# Designing a minibinder for a plant ADP-ribosylation factor

The site on this ADP-ribosylation factor, from a flowering plant (Mesangiospermae), poses a problem of mixed chemistry. Aliphatic and aromatic side chains from its strands and helices lie beside charged residues and exposed backbone. A binder has to cover the nonpolar surface while giving nearby polar groups either a partner or access to water.

Target sequence: MGLTFTKLFSRLFAKKEMRILMVGLDAAGKTTILYKLKLGEIVTTIPTIGFNVETVEYKNISFTVWDVGGQDKIRPLWRHYFQNTQGLIFVVDSNDRDRIVEARDELHRMLNEDELRDAVLLVFANKQDLPNAMNAAEITDKLGLHSLRQRHWYIQSTCATSGEGLYEGLDWLSNNIASKG

The starting design is a 64-residue minibinder with two helices: QEKEYNLANPEDFEEYFEKFKEIRKEYKEAKKKVEEGGSEEDEERLFILFIEYTFMMIRLVLAQ

Co-folded model of the target and the binder:
């Protein structure tokens, strides 16, 4: 497993700072796993409610995953993580038609931040294995991705239960971060 | 040969999550060893564990 993926991250060592930020609405499930991880490390400490962040680092590469639930009162904290971000991964639940407009509004609000103007955008259209999931073309339309000007973006269908799509999306991301630098 | 997990299967999910916790522990131990003056072999091991930890974390987060 590790050797197949080492080429992805090796492309990023040439940059001075490589921050990759992965976000999405809490319905995409990031909150539960991050909370389980913090409980395993923080045995007695009360975690901050409504904002969970996990960062993994190696040399100049930083990969941060966070939950955007409770967005209004923690939005000022988001700008801290936007600094020097070279890649943004936006996760959407392909089966959640009720929240796709909220996801669109949040995505475009993030992309209007000056700190993210140089970041390439990877959209993970997750949960594609579900029978009524929106396909990538429908999600592209509903998220308004074709309206993004001068933004390098790509949408990748993923199925986390099988792992399909993860390598391909990250392969695109690493290639397109490296080519801009 | 690498095992193919189906994280919708509770037994596969539990096995994957236990392996993820082992990888995270090994990553943290390898990171500490490199910080305390590790060899080139120690750094190579840390890099591989960083990759495995990162991909397993992403997949677990997306599987929720």
């Amino acid at each position: 497993m590790g050797l197949t993926f080492t080429k992805l991250f090796s492309r990023l060592f040439a940059k001075k700072e490589m921050r990759i930020l992965m976000v999405g609405l809490d319905a995409a499930g990031k909150t539960t796993i991050l909370y389980k991880l913090k409980l395993g490390e923080i045995v007695t400490t009360i975690p901050t409610i409504g904002f969970n962040v996990e960062t993994v680092e190696y040399k100049n590469i930083s990969f941060t995953v966070w939950d955007v639930g409770g967005q209004d009162k923690i939005r000022p904290l988001w700008r801290h993580y936007f600094q020097n971000t070279q890649g943004l991964i936006f996760v959407v639940d392909s089966n959640d038609r009720d929240r796709i407009v909220e996801a669109r509004d949040e995505l475009h609000r993030m992309l209007n931040e000056d700190e993210l103007r140089d970041a390439v955008l990877l959209v993970f259209a997750n949960k594609q294995d579900l029978p009524n999931a929106m396909n990538a073309a429908e999600i592209t339309d509903k998220l308004g991705l074709h309206s993004l000007r001068q933004r390098h973006w790509y949408i990748q269908s993923t199925c986390a239960t099988s792992g399909e799509g993860l390598y391909e999306g990250l392969d695109w991301l690493s290639n397109n971060i490296a080519s801009k630098g | 040969q690498e095992k193919e997990y189906n994280l919708a299967n509770p037994e596969d999910f539990e096995e994957y999550f236990e392996k993820f916790k082992e990888i995270r522990k090994e990553y943290k131990e390898a990171k500490k060893k490199v910080e305390e003056g590790g060899s080139e072999e120690d750094e190579e091991r840390l890099f591989i564990l960083f990759i495995e930890y990162t991909f397993m974390m992403i997949r677990l987060v997306l599987a929720q």

All structures and changes in binding described here are predictions of a computational model rather than experimental observations. Each variant is made from, and compared with, the parent sequence, meaning the best design up to that point.

## L7Q, F50H and R59D

In the prediction, L7Q, F50H and R59D together appear highly detrimental to binding. In the parent sequence, loop residue Leu7 pairs its backbone with target Thr161. On helix 2, Phe50 lies against target Phe9, Val56 and Ile61, and Arg59 hydrogen-bonds to the target backbone from Ala160 to Ser162. Histidine is more polar than phenylalanine, and aspartate cannot donate arginine's hydrogen bonds, but the variant has no reliable pose and the effects cannot be separated.

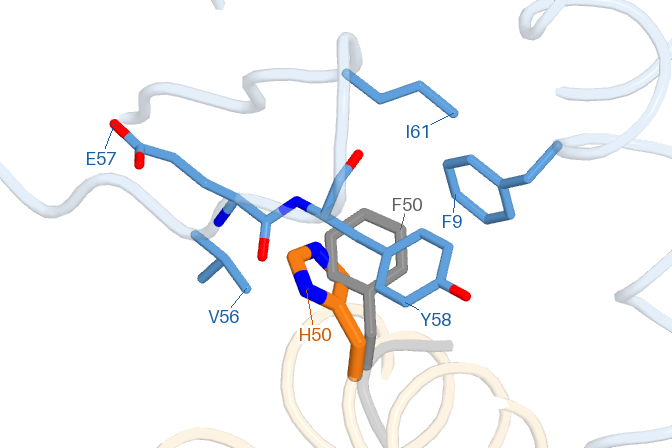
F50H laid onto the parent's pose near target Phe9, Val56 and Tyr58, with the old side chain gray, the new one orange and target residues blue. Each close-up shows one of several predicted models, with close polar atoms joined by dashes; the discussion ignores those that don't recur across predictions.

## Y5F, R24F and R59K

Per the model, combining Y5F, R24F and R59K probably impairs recognition of the target. Binder Tyr5 only grazes target Thr161 and Ser162, whereas Arg24, on helix 1, forms a salt bridge with target Glu41. Phenylalanine cannot keep that bridge, and Lys59 may not reproduce arginine's bonds to the target backbone. Both are inferences, since the variant's placement is uncertain.

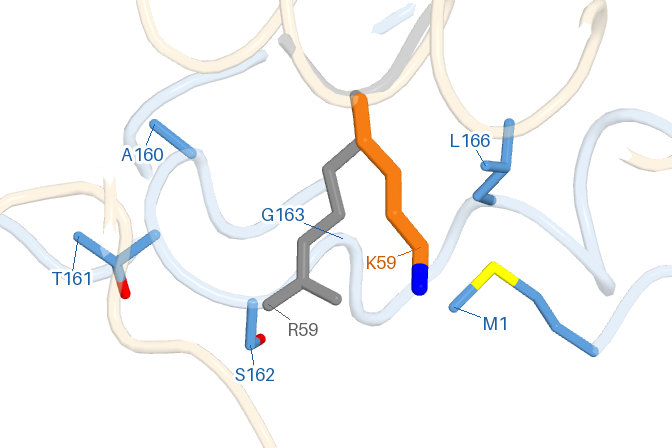
R59K beside target Ala160, Thr161, Ser162 and Leu166.

## Y27N, Y53I and L60R

If the binder takes on Y27N, Y53I and L60R, its predicted engagement with the target will likely be severely impaired. Tyr27 on helix 1 and Tyr53 on helix 2 both cover target Val56, hydrogen-bonding respectively to the target's Glu57 backbone and Glu54. Binder Leu60 touches target Ile33. No dependable pose emerges, and either the missing rings or the new charge could be responsible.

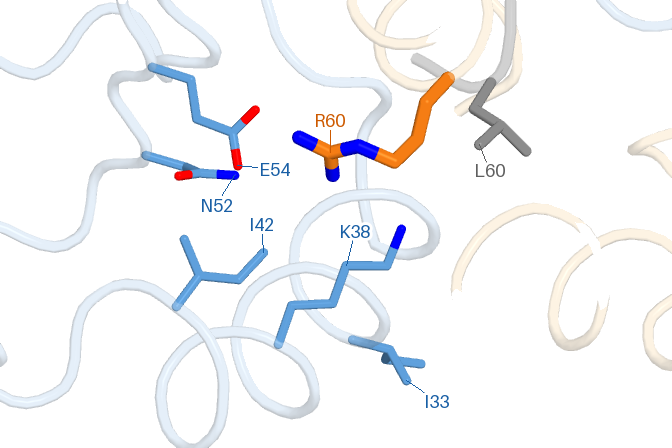
L60R with target Ile33, Lys38 and Glu54.

## V61R

V61R appears detrimental to modelled binding. Val61, late in helix 2, contacts target Lys30, Ile33 and Val65. Arginine reaches target Asp67 and forms a salt bridge, but the binder shifts, losing its bridges to target Glu41 and Lys59 and the contact of its Phe20 with target Leu37. Accommodating the long, charged side chain seems to cost more than the new pairing returns.

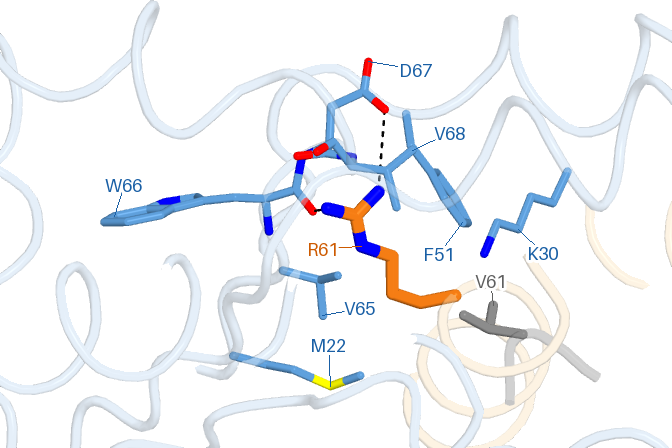
V61R among target Met22, Phe51, Val65 and Asp67.

## E43I, F47V and L62S

Per the model, the set E43I, F47V and L62S probably impairs recognition greatly. These edits span helix 2, where Glu43 pairs with target Lys59, Phe47 meets target Phe9, Phe13 and Tyr58, and Leu62 nestles among target Met22, Val91 and Phe124. The variant cannot be placed with confidence. It gives up both a charge and nonpolar bulk, and either loss may matter.

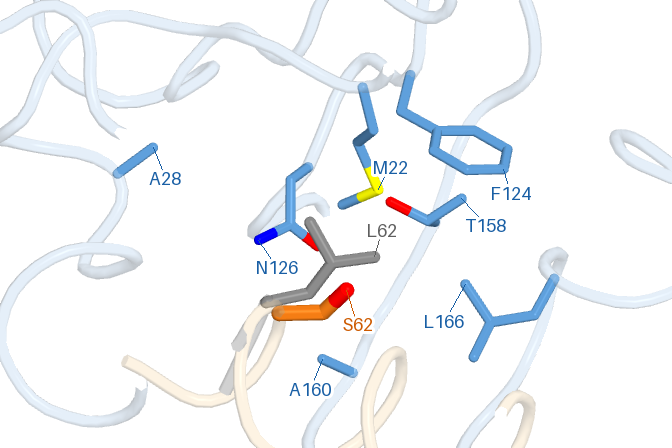
L62S laid onto the parent's pose near target Met22, Phe124 and Asn126.

## M57L

If the binder takes on M57L, its computed engagement with the target will likely be enhanced. Met57 on helix 2 lies across target strand residues Glu54, Val56 and Val65, and leucine keeps the contacts with Glu54 and Val65. Elsewhere, binder Phe13 and Lys21 now reach target Ile33 and Leu37 respectively, while binder Val61 leaves target Lys30. The less flexible leucine may seat the helix better, although its own contacts do not explain the gain. M57L is carried forward into the parent sequence.

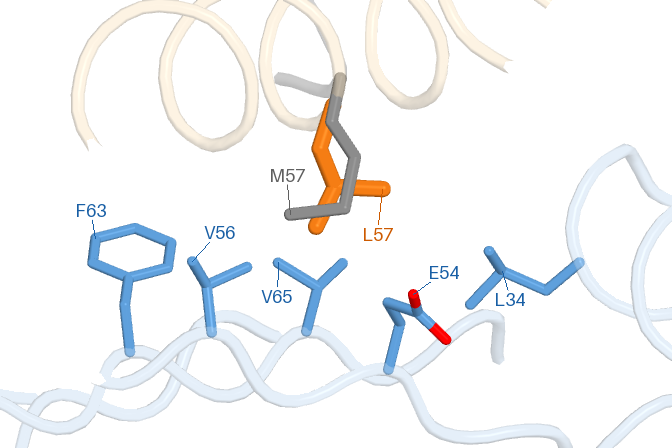
M57L against target Glu54, Val56 and Val65.

## E43I

E43I alone appears highly detrimental to predicted binding. Glu43, early in helix 2, forms a salt bridge with target Lys59 that isoleucine cannot make, and the variant has no trustworthy pose. The acid may help position this end of the helix, or a nonpolar, beta-branched residue may simply suit it poorly.

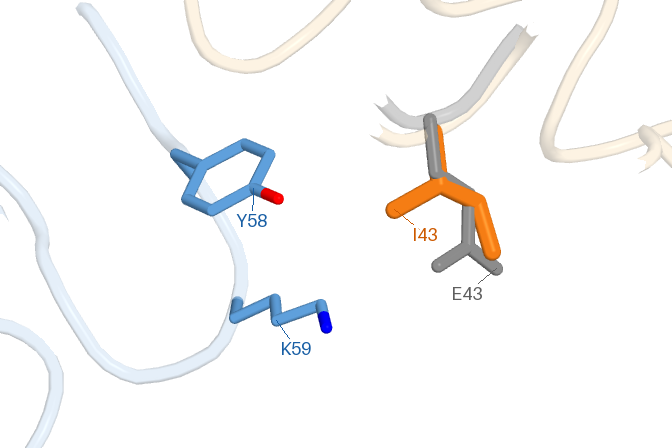
E43I laid onto the parent's pose beside target Tyr58 and Lys59.

## F17S, Y27F and E43L

Per the model, F17S with Y27F and E43L probably causes a large loss of recognition. Binder Phe17 gives up the ring that touches target Ile33, Tyr27 loses the hydroxyl suited to bonding the target's Glu57 backbone, and Glu43 again becomes nonpolar. The pose is unresolved. The result agrees with E43I, though the other edits may contribute.

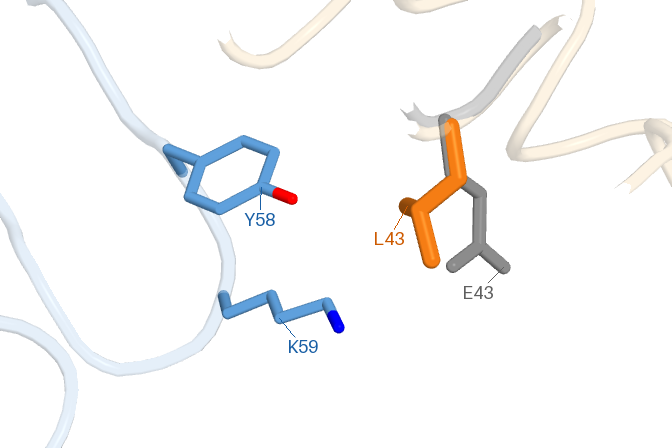
E43L superimposed on the parent's pose, with target Tyr58 and Lys59.

## A63W

If the binder takes on A63W, its engagement with the target is expected to be preserved. Ala63, at the end of helix 2, rests on target Ala160. Tryptophan only brushes Ala160 and neighbouring Thr161, and binder Leu62 loses its own contact with Ala160. The large ring apparently finds little surface to cover, and the edit is not kept.

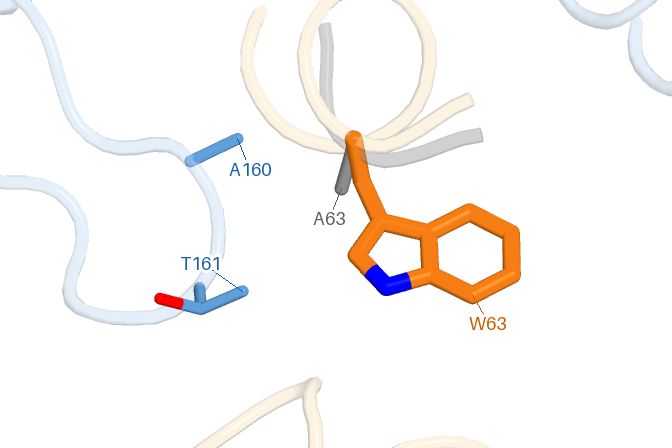
A63W next to target Ala160 and Thr161.

## E2D

E2D appears inconsequential for predicted binding. Glu2, in the binder's opening loop, scarcely reaches target Met1, and the shorter aspartate makes no lasting contact. There is presumably little to lose here, and the parent sequence stays unchanged.

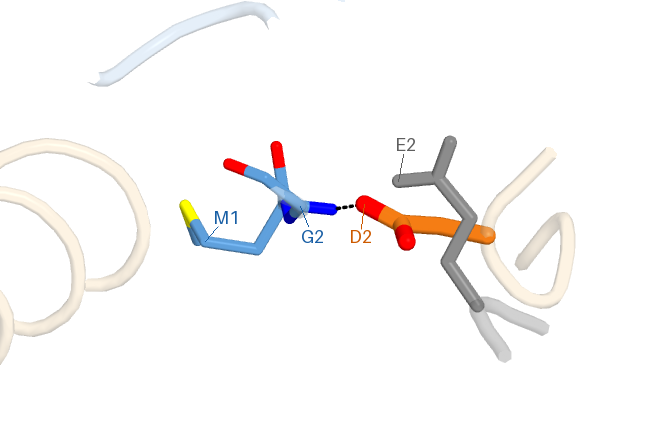
E2D near target Met1 and Gly2.

## E2P

Per the model, E2P probably leaves recognition of the target intact. Proline also lacks the marginal contact with target Met1. Since it removes the charge and restricts the backbone as well, this position seems to ask little of its residue. The parent sequence keeps Glu2.

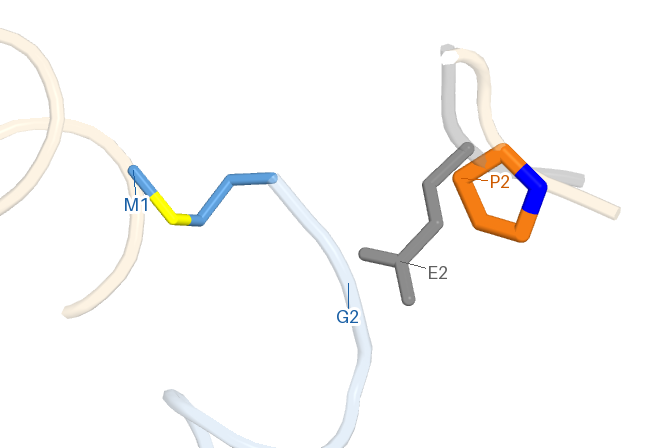
E2P near target Met1 and Gly2.

## T54I, L62M and A63V

If the binder takes on T54I, L62M and A63V, its modelled engagement will likely be enhanced. All three sit on helix 2. Where Thr54 touches target Phe9 and Phe63, Ile54 lies on target Val56 and Phe63, removing a hydroxyl from nonpolar surroundings. Met62 keeps leucine's place among target Met22, Val91 and Phe124 and its backbone hydrogen bond to target Asn126, while trading target Ala160 for Leu166. Val63 covers target Thr161 as well as Ala160.

Nearby, binder Phe55 gains target Tyr167, and binder Val61 exchanges target Met22 for Leu25 and Leu34. A closer nonpolar fit is a plausible cause, but no single edit can be credited. All three join the parent sequence.

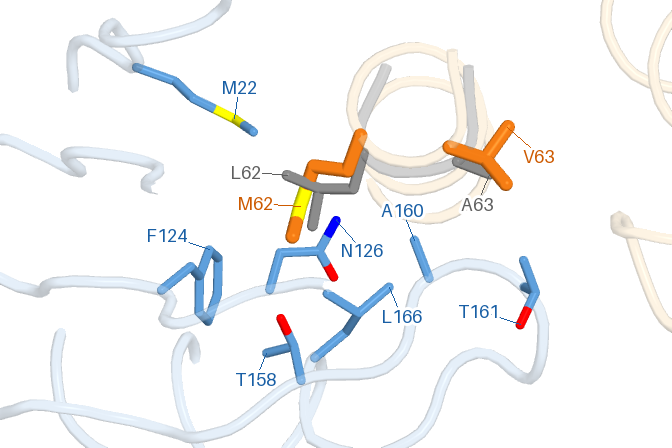
L62M and A63V with target Met22, Phe124, Ala160, Thr161 and Leu166.

## Y27R, K28D and F55Y

Y27R, K28D and F55Y together appear detrimental to computed binding. On helix 1, Arg27 hardly meets target Val56 and lacks tyrosine's bond to the target's Glu57 backbone, while Asp28 forfeits lysine's salt bridge with target Glu41. On helix 2, Phe55 contacts target Leu8, Leu166, Tyr167 and Leu170, whereas Tyr55 meets target Phe5 and Leu166. Any of these changes could account for the decline.

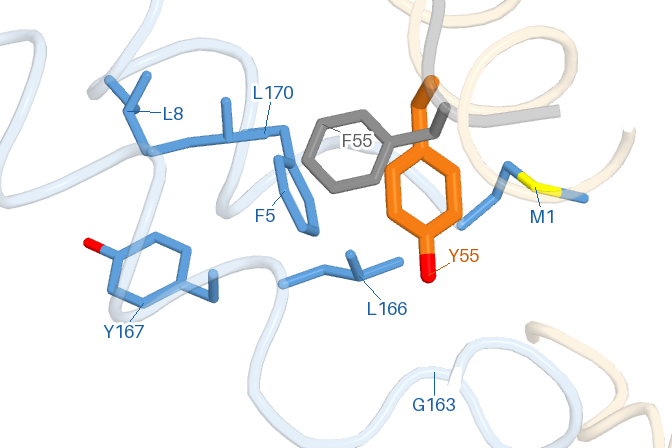
F55Y among target Phe5, Leu8, Leu166, Tyr167 and Leu170.

## L46Y

Per the model, L46Y probably leaves recognition much as it is. Like leucine, tyrosine at this helix 2 position leans on target Tyr58. It adds a hydrogen bond to the target's Glu57 backbone, but the backbone hydrogen bond that binder Glu43 makes with target Tyr58 in the current parent sequence disappears. Gain and loss may cancel, and the edit is not carried forward.

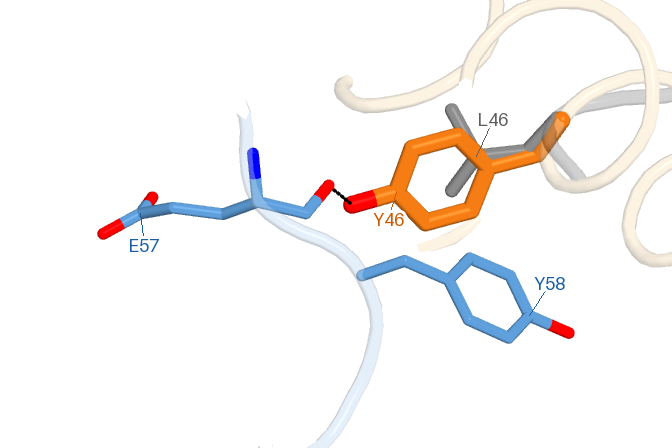
L46Y beside target Glu57 and Tyr58.

## F50K

With F50K, the binder's engagement with the target is predicted to be severely impaired. Lysine still runs along target Val56, Glu57 and Tyr58 and even hydrogen-bonds to the backbone there, but it loses phenylalanine's contacts with target Phe9 and Ile61. Binder Phe13 and Lys21 also release target Ile33 and Leu37. New hydrogen bonds seem a poor exchange for a ring that fills a largely nonpolar patch, where a charge is costly to bury.

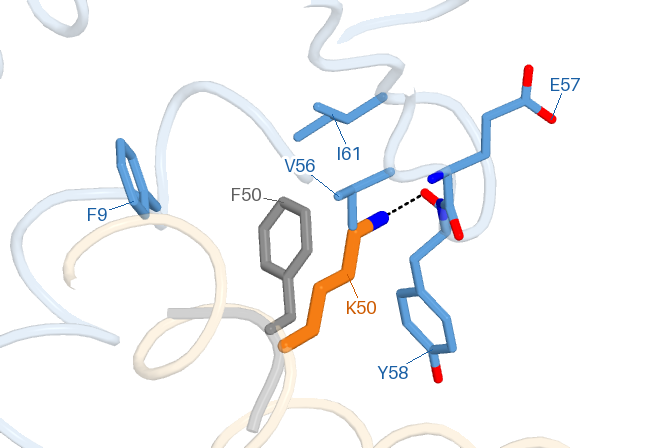
F50K with target Phe9, Val56, Glu57, Tyr58 and Ile61.

## F47W, I58Y and R59P

In the model, F47W, I58Y and R59P appear strongly detrimental to binding. The first two enlarge binder side chains already in contact, Phe47 with target Phe13 and Tyr58, and Ile58 with target Met22, Phe63, Leu166 and Leu170. Proline removes the side chain of binder Arg59 that bonds to the target loop, and may distort helix 2. Without a credible pose, crowding cannot be told apart from these effects.

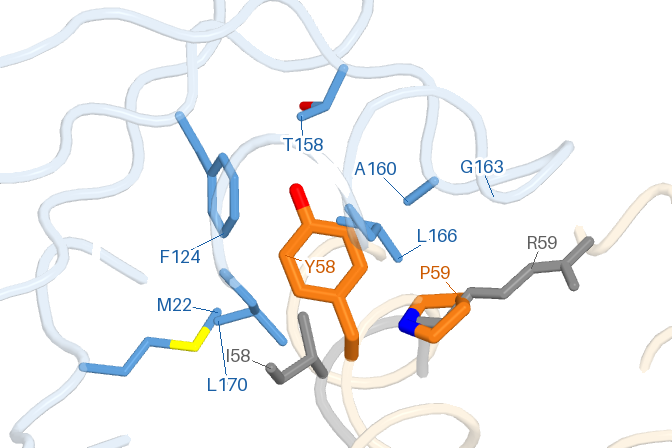
I58Y and R59P laid onto the parent's pose near target Met22, Ala160, Leu166 and Leu170.

## F17Y, I58S and V61F

Per the model, the combination of F17Y, I58S and V61F probably leaves recognition intact. Binder Tyr17 loses target Ile33, and Ser58 keeps target Met22 and Leu166 but not Phe63 or Leu170. Binder Phe61 leaves target Leu25 and Leu34 to spread over target Met22, Val23, Val65, Trp66 and Asp67. Its ring may make up for the smaller serine a helical turn away, though no variant tests this separately. The parent sequence is retained.

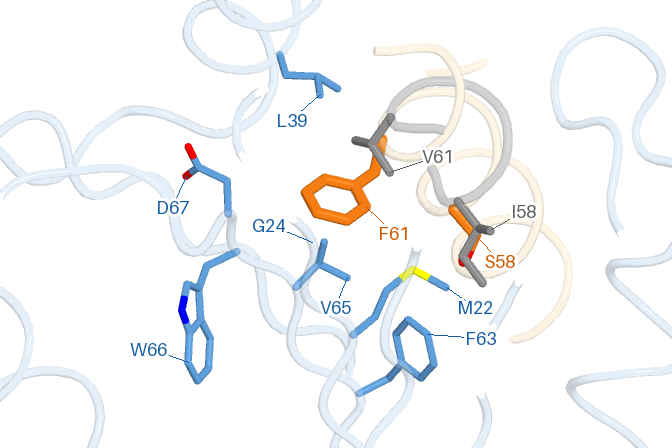
V61F and I58S among target Met22, Phe63, Val65, Trp66 and Asp67.

## E36A

If the binder takes on E36A, its predicted engagement will likely be preserved. Neither glutamate nor alanine at this helix 1 position makes a persistent contact with the target, which probably explains the indifference. The edit is not kept.

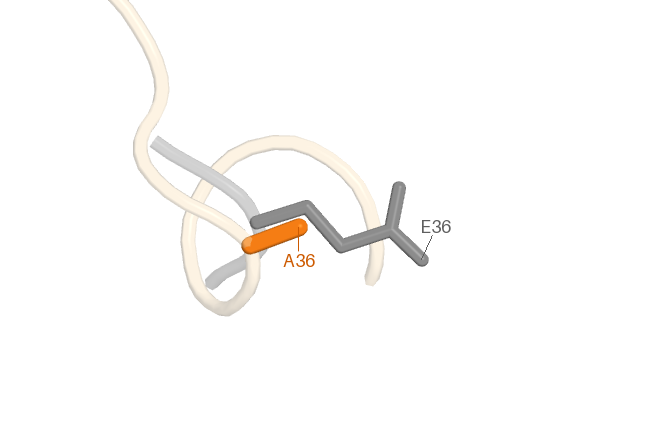
E36A, with no target residue close enough to be drawn.

## The final design and what the target wants

The best design overall carries T54I, M57L, L62M and A63V. It is predicted to bind far better than the starting design, and its interface is modelled with confidence.

Final sequence: QEKEYNLANPEDFEEYFEKFKEIRKEYKEAKKKVEEGGSEEDEERLFILFIEYIFMLIRLVMVQ

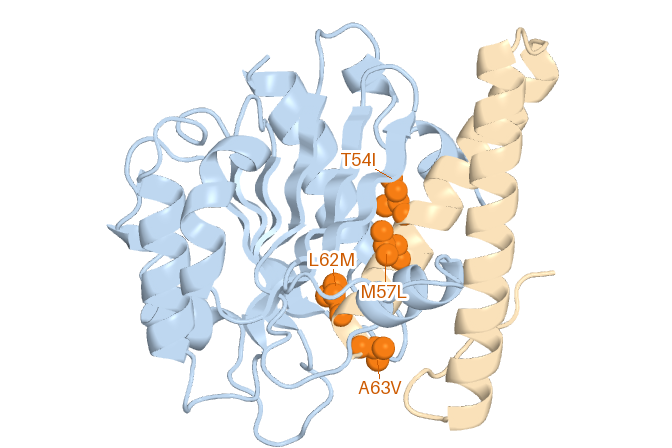
The final complex, with the target pale blue, the binder pale orange and the side chains that differ from the start as orange spheres.

The predictions favor a nonpolar face along binder helix 2. Phe50, against target Phe9, Val56 and Ile61, and Leu57, against target Val65, each have support from a single edit. Ile54, Met62 and Val63 are favored as a group, and Phe47, Phe55, Ile58 and Val61 extend the face across the target's strands and helices.

Around that face, the predictions favor keeping the binder's polar partners: Arg59 for the target backbone from Ala160 to Ser162, Arg24 and Lys28 for target Glu41, and Tyr27 and Tyr53 for the target strand around Val56. The evidence for these comes from combined edits. Binder Glu43 has more direct support, although its salt bridge with target Lys59 is absent from the final model.

The binder edits to avoid are a positive charge at position 50 or 61, even when it brings new hydrogen bonds, and a nonpolar residue at 43. Positions 2, 36, 46 and 63 accept the single edits tried with little predicted change, and look like the freest places to vary the binder.